# Tuning a minibinder against a nicotinamide-nucleotide amidohydrolase family protein

The surface covered by this 65-residue minibinder was an exposed strand edge, flanked by helices and loops, on a nicotinamide-nucleotide amidohydrolase family protein from Bacillota.

Target sequence: MEELFTLLKELGYTIGSCESMTAGLFASTLASMPGASKVLRGAIVTYQTAVKTDLVKVDTDVIKRYGVVSEETALQMAVKARVLLGCDLCVSVSGNAGPDVLEGKPAGMVCGAVADGDRAVTFTLQMHGSRNEIRMKCVEEMAEQVKKFLQK

Starting binder: GKSSEGPYLIVAYDPDLSKEEVKELVEEFVEEHPDMNIVAVPANFPAPENLLEYAKKIKKKFLLS

This is the structural model for those sequences.
């Protein structure tokens, strides 16, 4: 997380997030760092499916076809939240922290995306552990995916 | 750290939640996210031109009361 923060500051880039199962933890971790307001614009927590469709405007047909935990849903979350937050980059996650199966998807399955104004990439993770361990690992992977995105 | 300028965490909630349920949700987020300004909006909220500027206005009005 510190490495991502330093990189964003050096580039002069702003970031936002659209978070489901991590519930704002990615954004809060950045916000805890000195000078974070120059880097972090804000975040949207999409706790429920209706939040994804009504505020963020994820296509209802995408959720019906692919589910709320899918790369297709995460892609729209990142692209659309970036515009709403007015940031250079946005990272999103939609996932199942468990313990139960969700939409036939196993606990620990997380789909995410990183977007800027020109392109977007998606990622899928299968993590293991308690609900809190999965959330923490997810925040670390979100940071790694953003760093990877910026290095391409 | 937070200030009136940011950063802001927008918590969009199910419009069918009661006022008490929304209050409990906001209190949980405030406790969990001490370095962010928490602003709750209903999921069917018509998104303003600049969502973060709207969040700042709501926070300022609350602090002035």

The binder's first strand paired with target A43 and V45 through backbone hydrogen bonds. On one side, binder H33, D35 and M36 lay against the target stretch from A23 to S32. On the other, the binder's second helix met target R41, I44, L84 and L85.

All structures and binding effects were computed with a model, and none was measured. Each candidate was made from the current lead, initially the starting binder, and compared with it. Mutated positions always belong to the binder.

## 1. Y8->K/L9->E

Both positions lay in the first strand, where Y8 formed a backbone hydrogen bond with target A43 and L9 rested on target G24, A43 and V45. In the model, the variant behaved as a severely compromised binder and was dropped. No reliable pose emerged. Burying glutamate against a nonpolar patch was probably costly, though the loss of tyrosine may also have mattered.

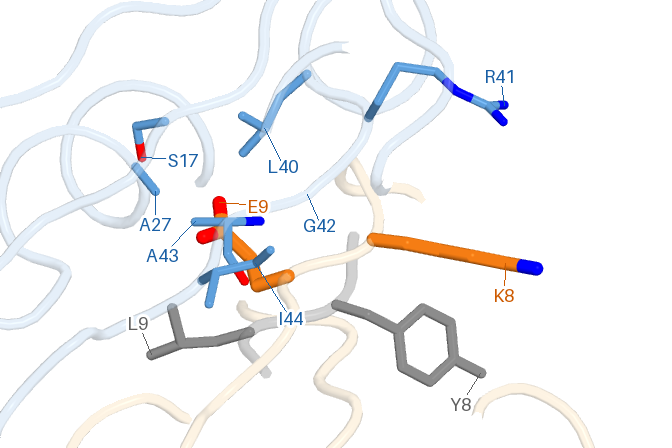
Y8->K/L9->E laid onto the earlier pose near target A27 and L40 to I44, with old side chains gray, new ones orange and target residues blue. Dashes in these pictures mark polar contacts in a single prediction; the description keeps to bonds found in a majority of the models.

## 2. L9->M/M36->A

L9 covered target G24, A43 and V45, while the loop residue M36 lay on target A27 and S28. The pair produced weaker predicted binding and was not kept. The complex could not be placed with confidence. Alanine would remove most of the packing at position 36, a plausible cause that this pair alone could not establish.

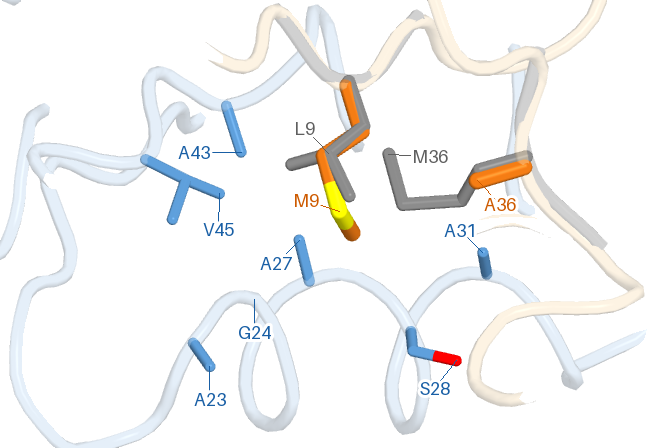
L9->M/M36->A beside target G24, A27, S28, A43 and V45.

## 3. Y8->E/L51->Y

Y8 bonded to target A43 through its backbone, and L51, in the second helix, sat against target I44 and L84. The computed call was that binding went down, so the lead stood. E8 kept the backbone bond. Y51 touched target L55 and L84 and formed a backbone bond with L84, but left I44, while binder F29 lost target Y47. The ring may have fitted less well than leucine, or the change at position 8 may have been responsible.

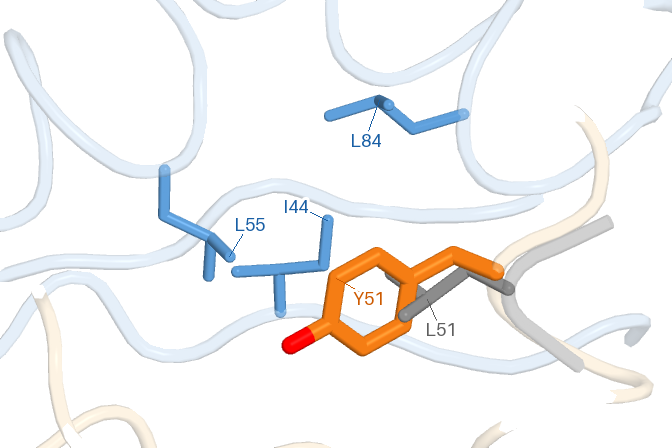
L51->Y with target I44, L55 and L84.

## 4. F29->I/D35->Q

F29, in the first helix, leaned on target V45 and Y47, and D35 touched target A31 and S32 from a loop. The predicted verdict was worsened binding, and both mutations were discarded. The pose was too uncertain to read contacts. Isoleucine has less reach than phenylalanine and may have left a gap, but glutamine's effect could not be separated.

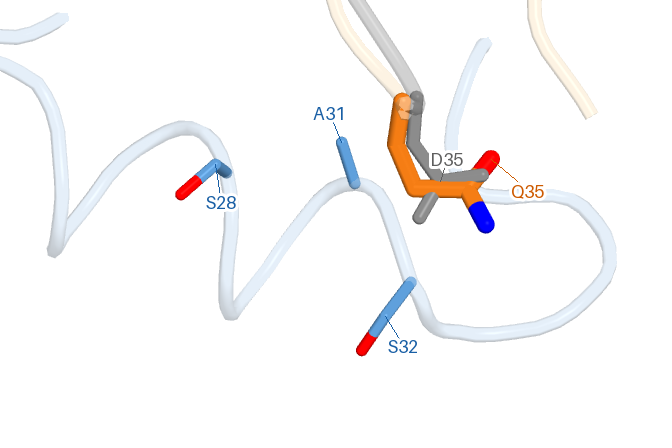
D35->Q near target S28, A31 and S32.

## 5. D35->N/K61->I

D35 lay against target A31 and S32, whereas K61, in the second helix, had no lasting target contact. These mutations left modelled binding about as it was and were not adopted. N35 touched the same two residues, and I61 stayed off the interface. Asparagine is nearly the same shape as aspartate, which suggested that the charge mattered little here.

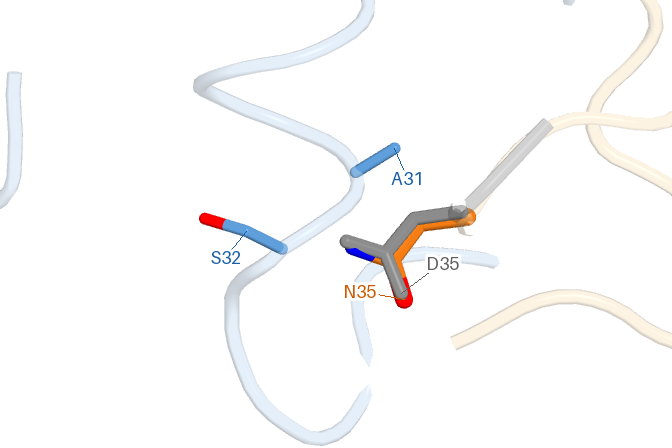
D35->N against target A31 and S32.

## 6. Y8->W/L9->Y

Y8 paired with the backbone of target A43, and L9 filled the space over target G24, A43 and V45. Given these mutations, the model expected greatly diminished binding, and the lead was retained. There was no dependable pose. A rigid, hydroxyl-bearing ring at position 9 may have crowded the paired strands, although tryptophan could have contributed.

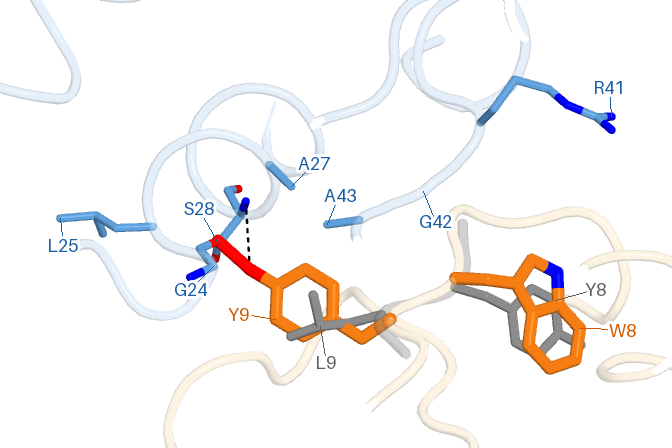
L9->Y/Y8->W among target G24, L25, A27, S28 and R41 to A43.

## 7. A47->L

A47, in the loop before the second helix, only grazed target L84. The variant behaved computationally as roughly the equal of the current lead and was set aside. L47 reached target L55, K57 and L84, but binder F29 lost target Y47. The added packing may have been offset by that loss.

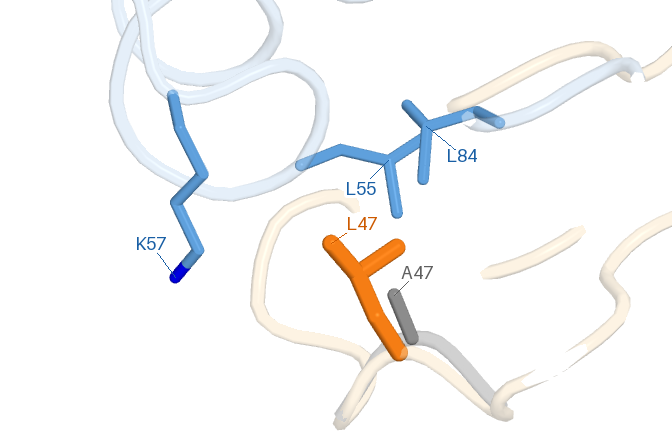
A47->L with target L55, K57 and L84.

## 8. D14->E/L51->R

The loop residue D14 touched target Q48, and L51 nestled against target I44 and L84. The result was weaker predicted binding, so neither mutation was carried forward. E14 still met Q48, but R51 found no consistent partner. The likelier cause was replacing a hydrophobic contact with a charged side chain that prefers water.

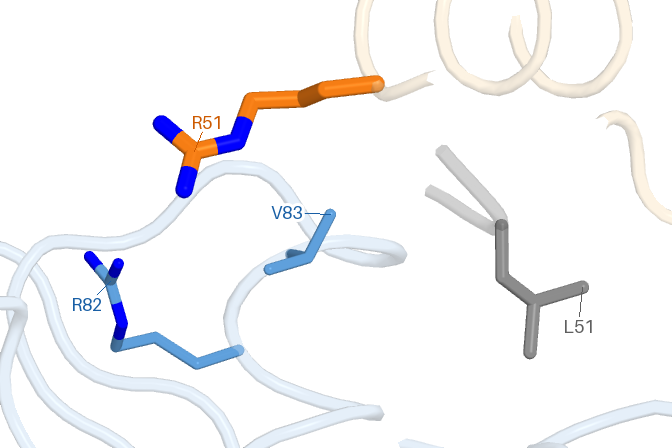
L51->R near target R82 and V83, with the old binder laid onto the new pose.

## 9. F45->Y/L52->V

F45 brushed target L55 from a loop, while L52, in the second helix, rested on target R41 and L85. The computed call was essentially flat binding, and the lead stayed. Y45 skimmed target D54 and L55, and V52 kept both of leucine's partners. Binder E53 gained a salt bridge to target R41, but binder K56 brought a like charge close to that arginine, and binder F29 lost target Y47. These effects may have cancelled.

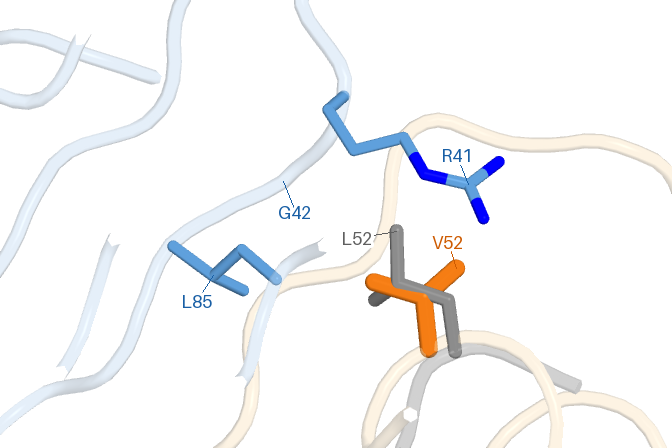
L52->V beside target R41, G42 and L85.

## 10. M36->Y/A43->V

M36 lay on target A27 and S28. Binder A43, in a loop, touched target V51 and made a backbone bond with target L55. The modelled verdict was sharply worsened binding, and the pair was rejected. No trustworthy pose was found. Either a stiff ring replacing flexible methionine or a branched residue beside the backbone bond could have disrupted the fit.

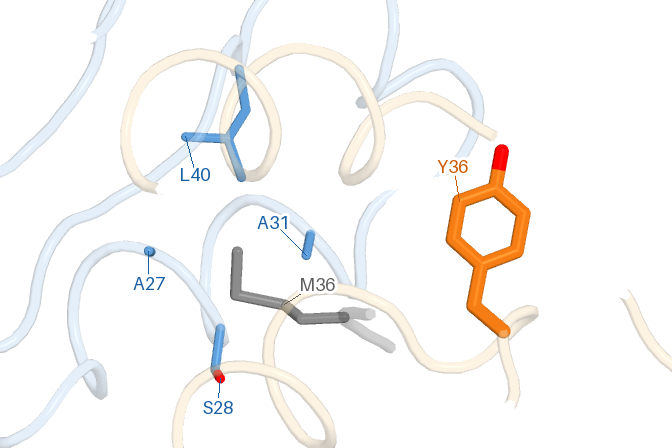
M36->Y laid onto the earlier pose, near target A27, S28, A31 and L40.

## 11. L9->M/D35->S

L9 contacted target G24, A43 and V45, and D35 contacted target A31 and S32. Together the mutations strengthened predicted binding, and this candidate became the current lead. M9 lay on target G24 and V45. S35 kept aspartate's contacts and added a hydrogen bond to the backbone of target S28, while binder M36 gained target L40. The small hydroxyl side chain may have seated the loop more snugly, though neither mutation was tested alone. Since methionine was tolerated at position 9, M36->A became the likelier liability in candidate 2.

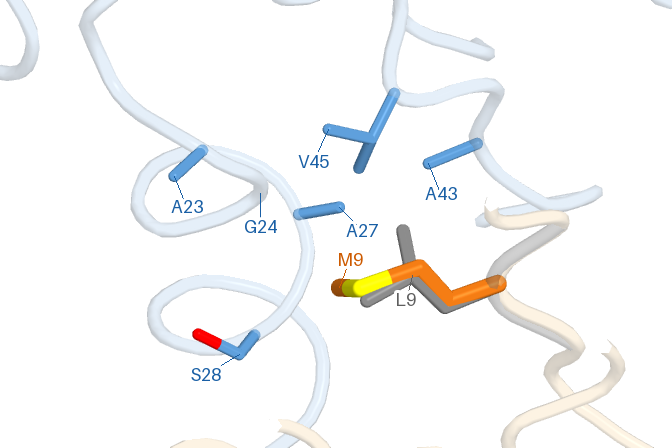
L9->M with target A23, G24, A27, S28, A43 and V45.

## 12. Y8->A

Y8's only steady target contact was its backbone bond with A43. Given this mutation, the model expected diminished binding, so tyrosine stayed. A8 preserved the bond, and the contacts did not explain the loss. Tyrosine favors strands more than alanine does and may have braced the binder's own fold.

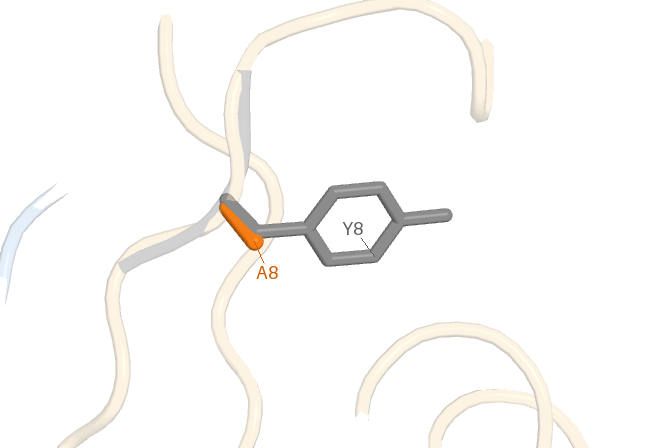
Y8->A, with no target residue close enough to be drawn.

## 13. V11->F

V11, in the first strand, made only glancing contact with target V45. The variant behaved as a compromised binder in the model and was dropped. F11 did pack against target V45 and Y47, so the contacts gave no clear explanation. Its bulk may have strained the packing around the paired strands.

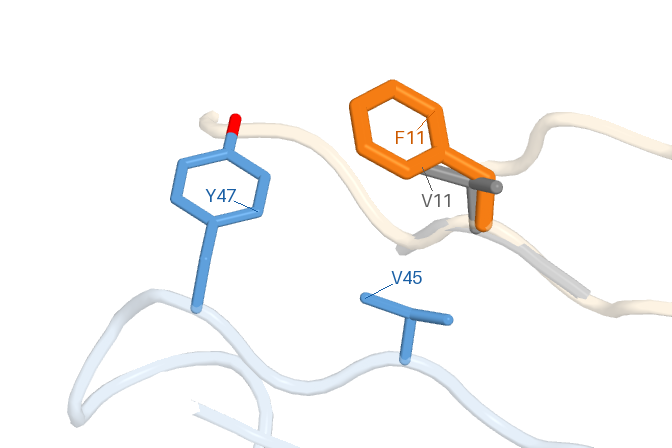
V11->F against target V45 and Y47.

## 14. F45->L

F45 lay at the rim of the interface, just reaching target L55. The mutation produced tighter predicted binding and joined the lead. L45 touched the same residue just as lightly, leaving the gain unexplained by contacts. The smaller side chain may have let the loop settle more comfortably.

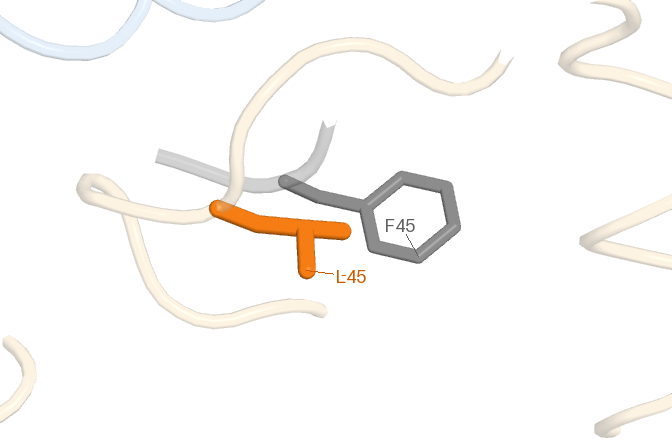
F45->L, with no target residue near enough to be drawn.

## 15. A12->I/K61->E

A12, in the first strand, touched target V51, and K61 had no regular partner on the target. The computed call was that binding went up, and both mutations entered the lead. I12 packed against target I44, T53 and L55 and formed backbone bonds with target V45 and Y47. Binder A43 gained contact with target T53 and a backbone bond to target D54. E61 remained off the interface. Isoleucine, hydrophobic and strand-favoring, probably filled space and extended the pairing, though its effect was not isolated.

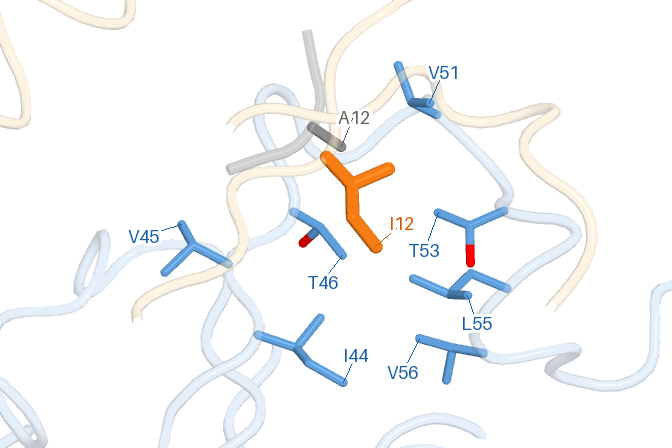
A12->I among target I44, V45, T46, V51, T53, L55 and V56.

## 16. Y8->A/I10->F

Both strand residues made backbone bonds, Y8 with target A43 and I10 with target A43 and V45. The predicted verdict was much worse binding, and the lead was kept. Those bonds survived, and F10 packed on target I44 and L85. However, binder G1 lost its backbone bond to target A31, binder I12 lost target T53, and binder F29 lost target A23. Y8->A alone had cost less on an earlier lead, suggesting that the ring added harm by shifting the binder.

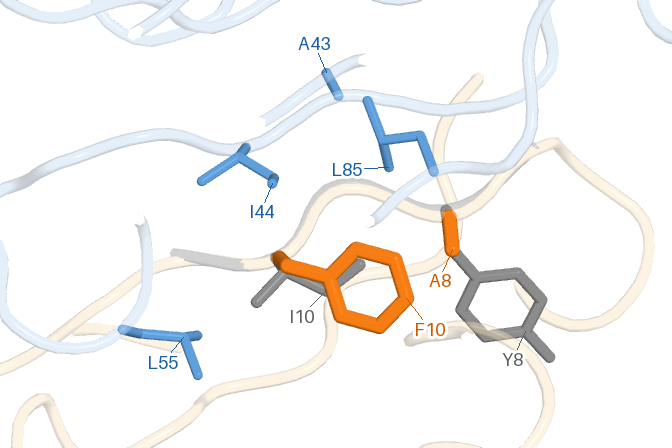
I10->F/Y8->A near target A43, I44, L55 and L85.

## The resulting design

Candidate 15 was the best overall, carrying L9->M/A12->I/D35->S/F45->L/K61->E. Its predicted binding was far better than that of the starting binder, and its interface was modelled with confidence.

Final binder: GKSSEGPYMIVIYDPDLSKEEVKELVEEFVEEHPSMNIVAVPANLPAPENLLEYAKKIKKEFLLS

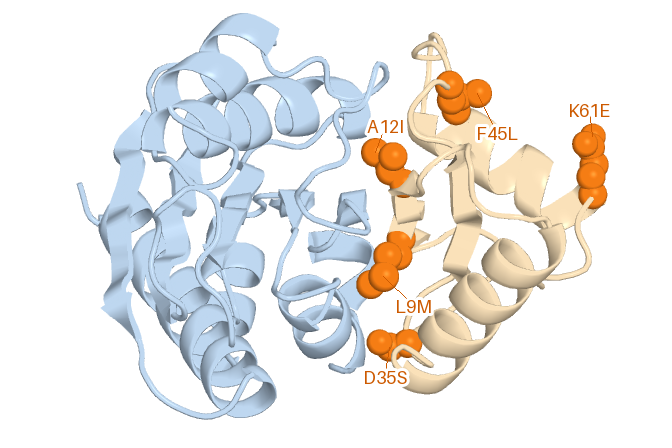
The final complex, with the target pale blue, the binder pale orange and side chains that differ from the start as orange spheres.

## What this target wants from a binder

The predictions favored a strand paired through binder positions 8, 10 and 12 with target A43, V45 and Y47. Its preferred side chains were tyrosine at 8, flexible nonpolar methionine or leucine at 9, and branched aliphatic residues at 10 to 12, with I12 reaching target I44, T53 and L55.

On one flank, the favored design kept F29 on target V45, H33 and the small, polar S35 hydrogen bonding around target S28, and M36 spread over target A27 to A31 and L40. On the other, it kept alanine at 43, leucine at 45, and aliphatic side chains at 51 and 52 against target I44, L84 and L85.

The predictions argued against alanine at 8 and phenylalanine at 11. With less certainty, because the mutations came in pairs, they also disfavored charged or aromatic residues at 9 and 51, a ring at 10, and alanine or tyrosine at 36. Extra contacts from a bigger side chain did not by themselves raise predicted binding.